# An antibody Fv against an Amphi-Trp domain protein

The target is an Amphi-Trp domain-containing protein from Halogranum.

Target sequence: MSKVTTLGELDVFDHVRVLLTDDTEIEGRATAIDYVPDERLRLELRPRHSGVRYELSAEHGGSRWSPVRVRRCDTEADAVEWESLGNVGGVSVRPDTSASV

Starting Fv, numbered sequentially along each chain: VH: EVQLQESGPSLVKPSQTLSLTCSVTGDSNTYSIWSWIRKFPGNKLEYMGYIEDDGDTEYHPSLKSRISITRDTSKNQYYLQLNSVTTEDTATYYCARLTNMYWGQGTSVTVSS VL: DIVLTQSPATLSVTPGDSVSLSCRASQSVFKKLHWYQQKSHESPRLLIKYADKLESGIPSRFSGSGSGTDFTLSINSVETEDFGMYFCQQARNELLTFGGGTKLEIK

Predicted structure:
């Protein structure tokens, strides 16, 4: 399953760990998911106990997906500015945490 | 089996603080997200906000100025405080586990003079 | 906020009838839409996730369809235990919203 499909098919509140191509690791809970297969992906992640948000985005350029780009925003700053962090290299999704009872 | 039970007063006067408790039994210690959702007369449902097992919270923007969701992990309890209530806060209040959308039984609250 | 509009508000049917309930979203929620049943004096019960995935333990007479802004819950051959309220709920983002409900009633 591609990185884009894995990210686009997340549920709100799923936790995901993302390894960037420079080996930086980010993680967070999915808070918004805008996924149209073969067209676009936009995903927001919110790390725990953090004043930052991550945006992961990609577009389908007719034959293949672009790399998934990562930006960071400091939500505690007076001005909202997005900083590019590079591209996603790997994705790991935590298992469903629901108790089966 | 995880079970959720709401408790608190059934009648609250306008301008007071509504305080409700969600008691959790049968918890598997799986990381969870706990929420309060209310159903108004006329069956309209409103999501109010949540608290995660690590204490992180988010609130519906319309309630952010007067809502607080807290927890006591030693008691497996989660709490709702809604300040400055009016008659429009009359509703059935549910706690819910958002990770599997499992709901408690609900508790009816009337706000009246 | 993503507004969900359900229609009809009330649907009166005889057991054995087949029915469809509509949910329309004010903006696309893709396939991130769930359906619940709530009977009198009970908590809501999840029926269908992601527009068309039937939850375990839910009878196969229930089905869902749609994507984007227009969604349908179908009940093939309504049974007496099916009467009650039906709600849709979007899960595109964490600011969860619900439809106003459709009451399914006898006759």
């Amino acid at each position: 399953m591609s990185k884009v499909t894995t990210l686009g098919e997340l549920d709100v509140f799923d936790h995901v760990r993302v390894l960037l191509t420079d080996d930086t690791e980010i993680e967070g809970r999915a808070t918004a998911i805008d996924y149209v297969p073969d067209e676009r992906l936009r995903l927001e992640l919110r790390p725990r106990h953090s004043g930052v948000r991550y945006e992961l985005s990609a577009e389908h350029g007719g034959s293949r997906w672009s790399p998934v780009r990562v930006r960071r925003c400091d939500t505690e700053a007076d001005a909202v500015e997005w900083e590019s962090l590079g591209n996603v290299g790997g994705v790991s999704v935590r298992p469903d945490t629901s108790a089966s009872v | 089996e995880v079970q959720l039970q709401e408790s608190g007063p059934s009648l609250v006067k306008p301008s007071q603080t509504l305080s409700l408790t969600c008691s959790v039994t049968g918890d598997s210690n799986t990381y969870s997200i706990w929420s309060w959702i209310r159903k108004f007369p006329g069956n309209k449902l409103e999501y109010m906000g949540y608290i995660e097992d690590d204490g992180d919270t988010e609130y519906h923007p319309s309630l952010k100025s007067r809502i607080s969701i807290t927890r006591d992990t030693s008691k497996n309890q989660y709490y709702l405080q809604l300040n400055s209530v009016t008659t429009e806060d009359t509703a059935t209040y549910y706690c819910a586990r958002l990770t599997n959308m499992y709901w408690g039984q609900g508790t009816s609250v009337t706000v009246s003079s | 906020d993503i507004v969900l509009t359900q229609s009809p508000a009330t649907l009166s049917v005889t057991p054995g009838d087949s029915v469809s309930l509509s949910c329309r979203a004010s903006q696309s929620v893709f396939k991130k839409l769930h359906w619940y049943q709530q009977k009198s004096h009970e908590s809501p019960r999840l029926l269908i996730k992601y527009a068309d995935k039937l939850e375990s333990g839910i009878p196969s007479r229930f089905s869902g369809s749609g994507s984007g802004t227009d969604f349908t819950l179908s009940i093939n051959s309504v049974e007496t235990e099916d009467f009650g309220m039906y709600f849709c709920q979007q899960a595109r983002n964490e600011l969860l919203t619900f439809g106003g409900g459709t009451k399914l009633e006898i006759k």

Every structure and binding outcome here is a prediction, with no affinity measurement behind it.

## Around the edges of the site

Trial 1 combines heavy-chain G55T with light-chain R92F. Gly55 has no steady target contact, while Arg92 makes a backbone hydrogen bond with target Ile33 and a salt bridge with Asp34. Predicted binding is weaker, and no reliable pose emerges. Losing the charge pair could be responsible, as could losing glycine's flexibility.

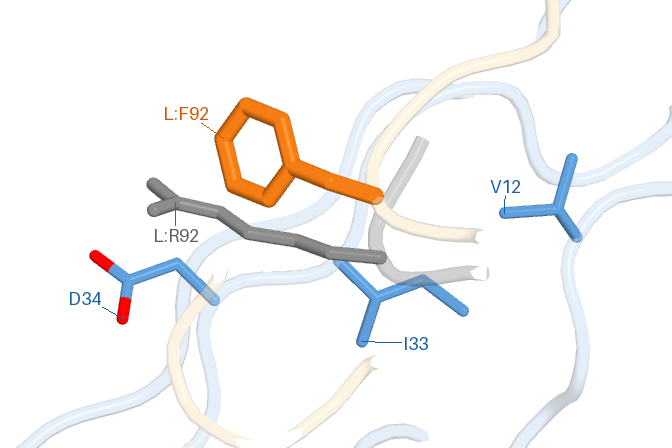
Light-chain R92F near target Ile33 and Asp34, with the old side chain gray, the new one orange and target residues blue. The close-ups each come from a single predicted structure, whose polar contacts are dashed; only those that persist from model to model count as bonds in the text.

Trial 2 makes heavy-chain T30N and Y50V. Thr30 rests against target Thr97; Tyr50 lies against target Phe13 and Arg29, hydrogen-bonding to Arg29 and Arg46. The variant is predicted to bind worse. Its placement is uncertain, but valine lacks both the ring and the hydroxyl, making it the likelier cause.

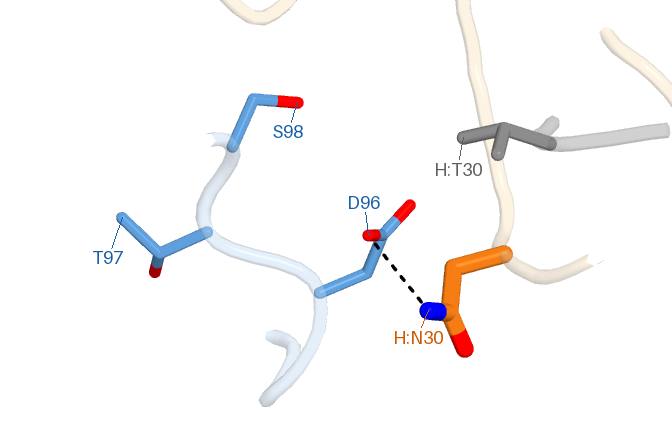
Heavy-chain T30N beside target Asp96, Thr97 and Ser98.

Trial 3 pairs heavy-chain I33E with light-chain F30Y. Ile33 touches target Phe13 and Arg29, and Phe30 covers target Asp34 and Val36. Predicted affinity is lower, with no dependable pose. A carboxylate may be a poor neighbor for Phe13, though the new hydroxyl could also contribute.

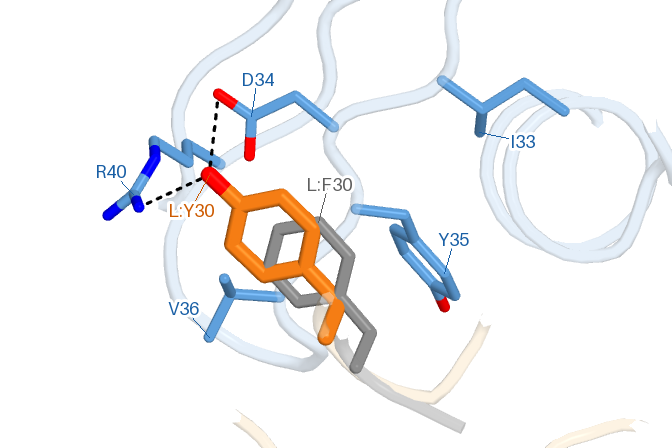
Light-chain F30Y near target Asp34, Tyr35 and Val36.

## The light-chain CDR1 loop and other peripheral contacts

Trial 4 is light-chain K32R alone. Lys32 hydrogen-bonds to the backbone of target Gly8 and Leu10 and leans on target Ile33. Predicted binding is stronger, and this design becomes the incumbent, the best so far. Arginine keeps the same partners, so the contacts do not explain the gain; its broad guanidinium may suit those backbone carbonyls better.

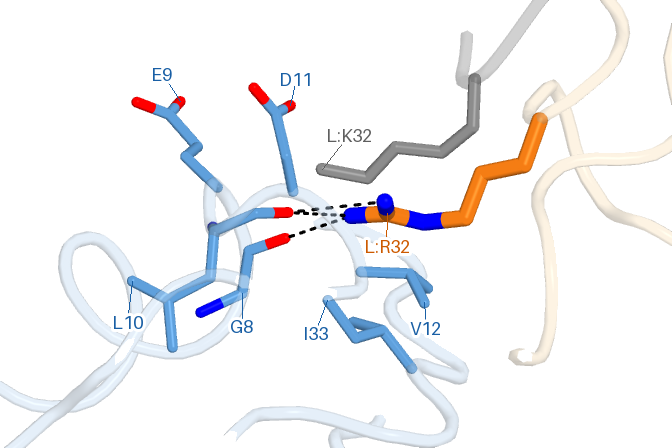
Light-chain K32R beside target Gly8, Leu10 and Ile33.

Trial 5 brings heavy-chain T30S and light-chain N93D. In the incumbent, Thr30 grazes target Asp96 and Thr97, while Asn93 sits against target Ala32. The pair is predicted to bind better, and both changes stay. Ser30 meets target Ser98, and Asp93 only brushes target Val12, Thr31 and Ala32. Light-chain Phe30 trades target Asp34 for Pro37, while Arg92 settles against Asp34. This resettling may help, but neither change can be credited alone.

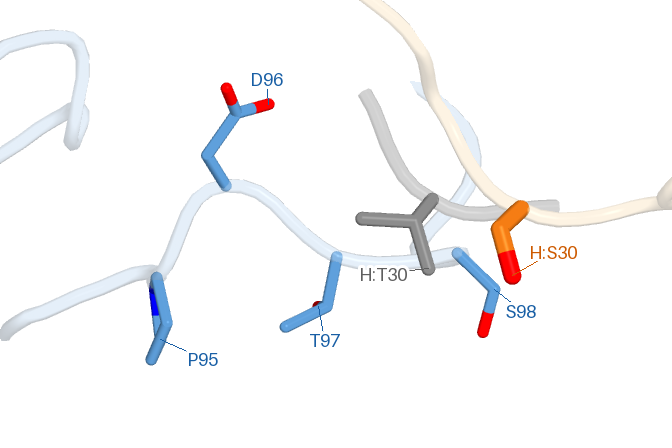
Heavy-chain T30S near target Asp96, Thr97 and Ser98.

Trial 6 tests light-chain K31R, at a lysine with no steady target contact. Predicted affinity is essentially unchanged, so the incumbent stands. Arginine finds no partner either: the swap that helps at neighboring position 32 seems to have nothing to act on here.

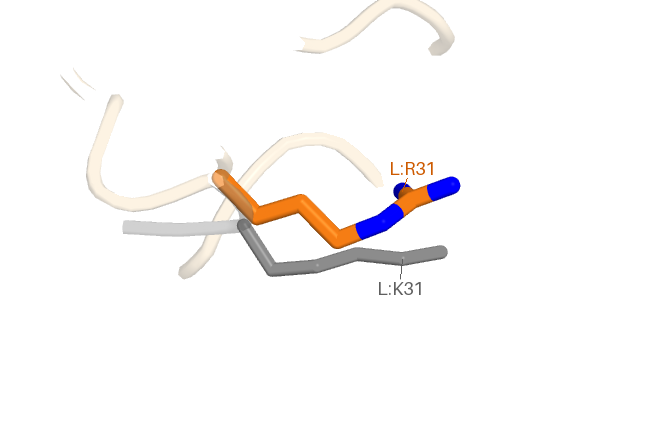
Light-chain K31R, with no target residue close enough to draw.

## The surface around target Phe13 and Arg46

Trial 7 combines heavy-chain Y50F with light-chain A91S. Tyr50 contacts target Phe13 and hydrogen-bonds to Arg46; Ala91 skims target Val12. Predicted binding is weaker. Phe50 lies against target Phe13 and Arg29 but loses the hydrogen bond, while Ser91 still just skims Val12. The missing hydroxyl is the more plausible cause.

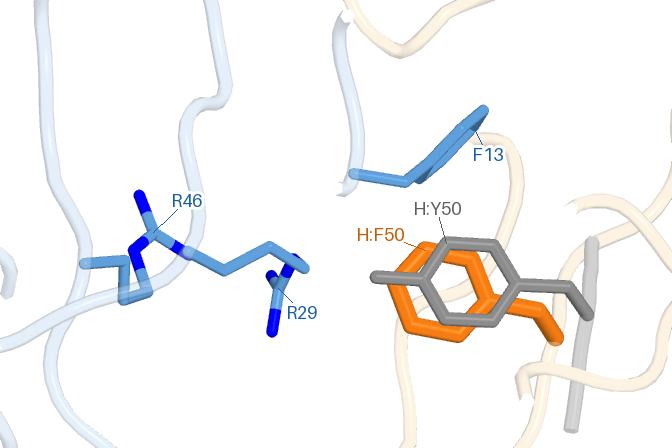
Heavy-chain Y50F among target Phe13, Arg29 and Arg46.

Trial 8 makes heavy-chain N29Y and I33H. Asn29 has no regular partner, and Ile33 touches target Phe13. This design is predicted to bind far worse. Tyr29 reaches target Val101 and His33 still meets Phe13, but heavy-chain Tyr50 loses its bond to target Arg46, and Glu52 gives up target Arg29 to Glu58. Histidine may be disturbing the polar network next door.

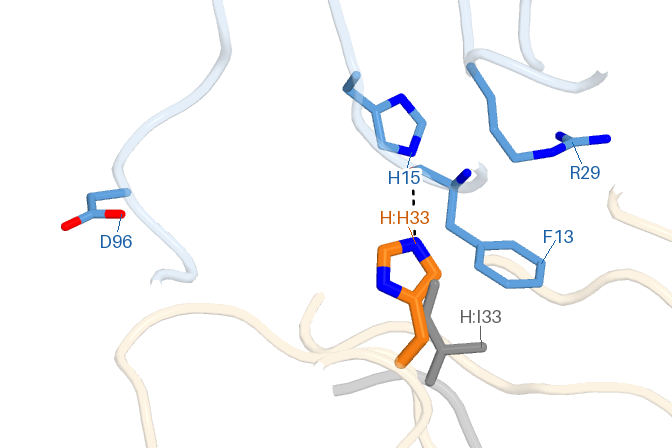
Heavy-chain I33H near target Phe13, His15 and Arg29.

Trial 9 pairs heavy-chain E58Y with the light-chain reversion D93N. Glu58 forms a salt bridge with target Arg46, and Asp93 lightly touches target Val12, Thr31 and Ala32. Predicted affinity is much lower. Tyr58 hardly reaches Arg46, which pairs with heavy-chain Asp56 instead, and Asn93 returns to Ala32. Losing Glu58's charge probably matters, though the reversion may add to the cost.

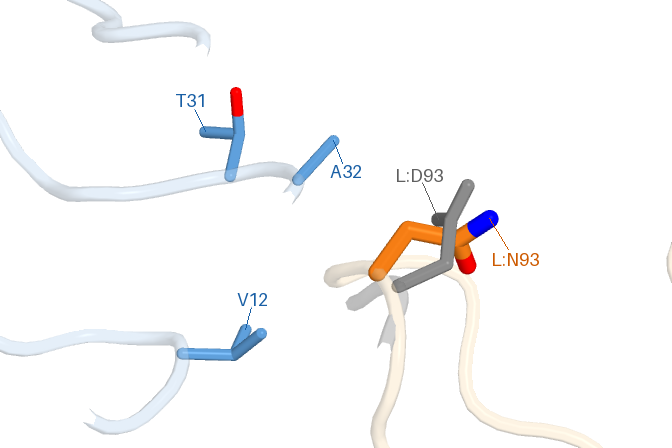
Light-chain D93N beside target Val12, Thr31 and Ala32.

## The tyrosines facing the target

Trial 10 makes heavy-chain Y50D and light-chain Y50R. The heavy-chain tyrosine engages target Phe13 and Arg46; the light-chain one hydrogen-bonds to target Asp11. Predicted binding is far weaker, and the complex cannot be modelled with confidence. Each new charge looks complementary to a nearby target residue, but that may not make up for removing the ring beside Phe13.

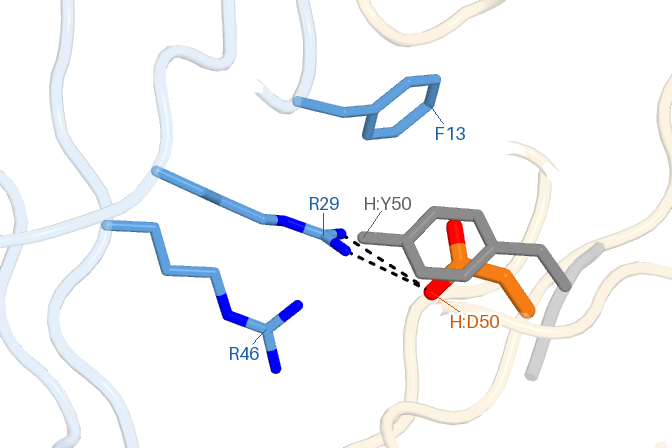
Heavy-chain Y50D near target Phe13, Arg29 and Arg46.

Trial 11 combines heavy-chain Y31E with light-chain Y50F. In the incumbent, Tyr31 touches target Val101, and light-chain Tyr50 bonds to target Asp11. The variant is predicted to bind about as well, and is not kept. The pose shifts: Glu31 gains a salt bridge with target Arg94 and a backbone hydrogen bond to Arg29, while Phe50 merely rests against Asp11. Gains and losses may cancel.

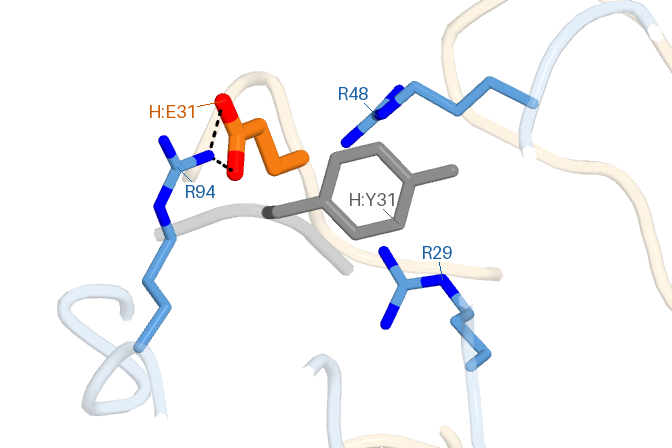
Heavy-chain Y31E near target Arg29, Arg48 and Arg94, with the old binder laid onto the new pose.

## The heavy-chain CDR2 loop and the target's arginines

Trial 12 makes heavy-chain E52D and D54A. Glu52 forms a salt bridge with target Arg29, and Asp54 with target Arg48. Predicted affinity is higher, giving a new incumbent with both changes. The shorter Asp52 bridges Arg29 and Arg48 together, while Ala54 just grazes Arg48. Heavy-chain Asp53 also picks up Arg29, and Asn29 meets target Ser98. One acid fewer apparently leaves the rest better placed, though the changes are not tested separately.

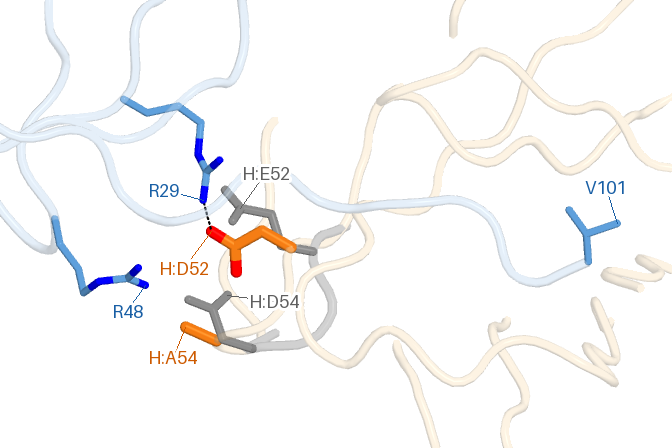
Heavy-chain E52D and D54A beside target Arg29 and Arg48.

Trial 13 introduces heavy-chain D52Y and D56K. Asp52 pairs with target Arg29 and Arg48, and Asp56 with Arg48. Predicted binding is much weaker, with no trustworthy pose. Removing both acids and putting a positive charge near arginines probably undoes the electrostatic match.

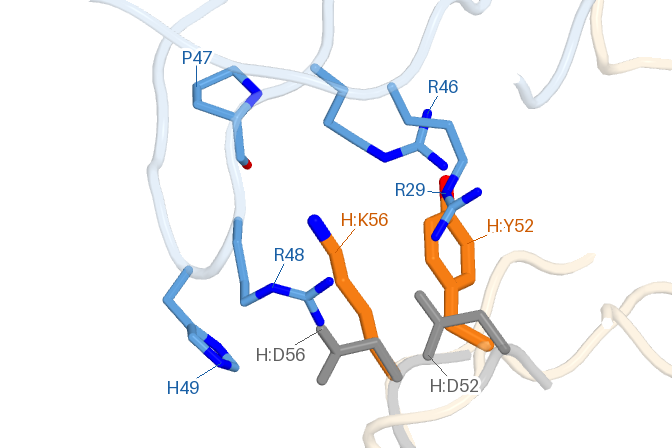
Heavy-chain D52Y and D56K near target Arg29, Arg46 and Arg48, with the variant laid onto the earlier design's pose.

## Loop contacts on both chains

Trial 14 pairs heavy-chain G26R with light-chain D93S. Gly26 brushes target Ser100, and Asp93 grazes target Val12, Thr31 and Ala32. The result is predicted to bind worse, so the incumbent holds. Arg26 finds no steady partner, Ser93 sits against Ala32, and light-chain Arg92 comes close to target Arg42. Repulsion may contribute, as added positive charge seems ill suited to this arginine-rich surface.

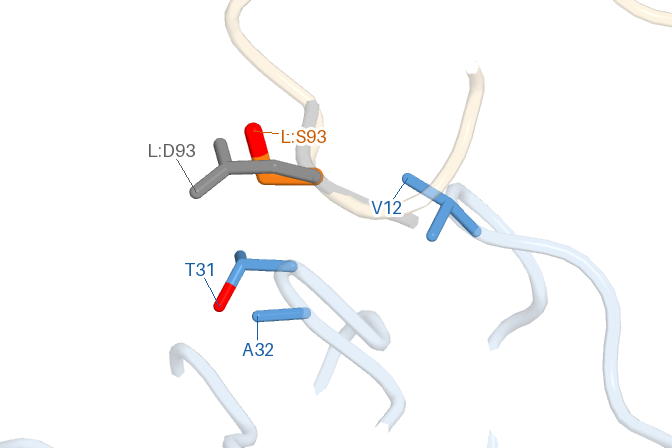
Light-chain D93S beside target Val12, Thr31 and Ala32.

Trial 15 combines heavy-chain D53G with light-chain Y50K. Asp53 forms salt bridges with target Arg29 and Arg94; light-chain Tyr50 hydrogen-bonds to target Asp11. Predicted affinity is lower. Lys50 gains a salt bridge with Asp11, but Gly53 loses touch with the target, and the new charge pair seemingly cannot repay that loss.

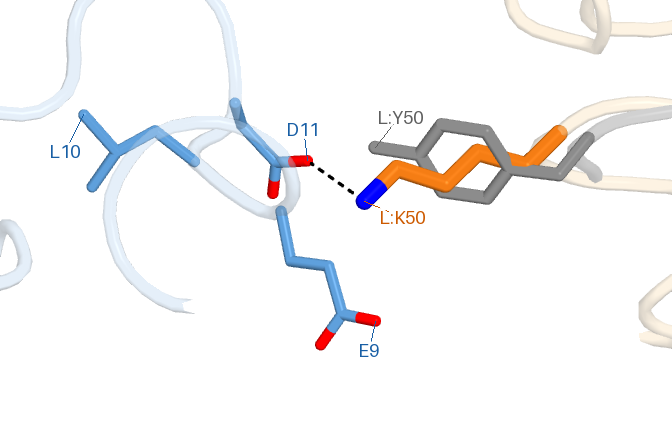
Light-chain Y50K near target Glu9, Leu10 and Asp11.

## The whole interface

The best design is the one from trial 12, carrying heavy-chain T30S, E52D and D54A with light-chain K32R and N93D. It is predicted to bind far better than the start, and its interface is modelled with confidence.

Final sequence: VH: EVQLQESGPSLVKPSQTLSLTCSVTGDSNSYSIWSWIRKFPGNKLEYMGYIDDAGDTEYHPSLKSRISITRDTSKNQYYLQLNSVTTEDTATYYCARLTNMYWGQGTSVTVSS VL: DIVLTQSPATLSVTPGDSVSLSCRASQSVFKRLHWYQQKSHESPRLLIKYADKLESGIPSRFSGSGSGTDFTLSINSVETEDFGMYFCQQARDELLTFGGGTKLEIK

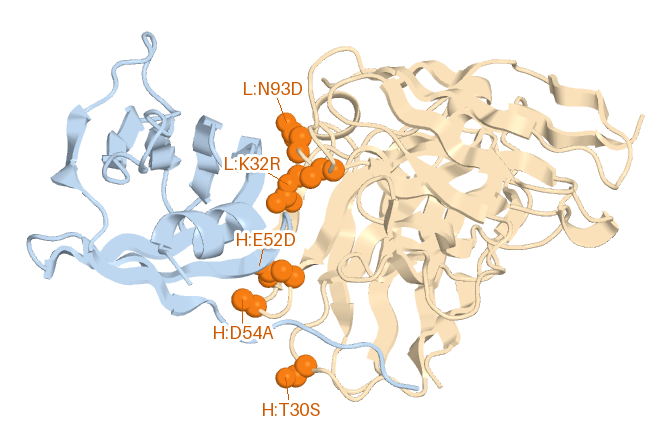
The final complex, with the target pale blue, the binder pale orange and side chains that differ from the start as orange spheres.

The predictions favor well-placed acids facing target Arg29, Arg46, Arg48 and Arg94: heavy-chain Asp52, Asp53, Asp56 and Glu58, with light-chain Glu94. Position 54 on the heavy chain need not be acidic. Around target Phe13, they favor keeping heavy-chain Ile33 and Tyr50, whose hydroxyl reaches Arg46. Heavy-chain Leu98 and light-chain Leu96 complete that hydrophobic patch, though neither is varied.

On the light chain, Arg32 against the target's Gly8 and Leu10 backbone is the only gain traced to a single change. Arg92 and Glu94 make backbone bonds to the target strand at Ile33 and Thr31, and Asp93 between them appears worth keeping.

With the caveat that most changes come in pairs, the predictions argue against polar replacements for heavy-chain Ile33, removing the ring or hydroxyl of heavy-chain Tyr50, and trading the bridging acids for aromatic or basic side chains, or for glycine.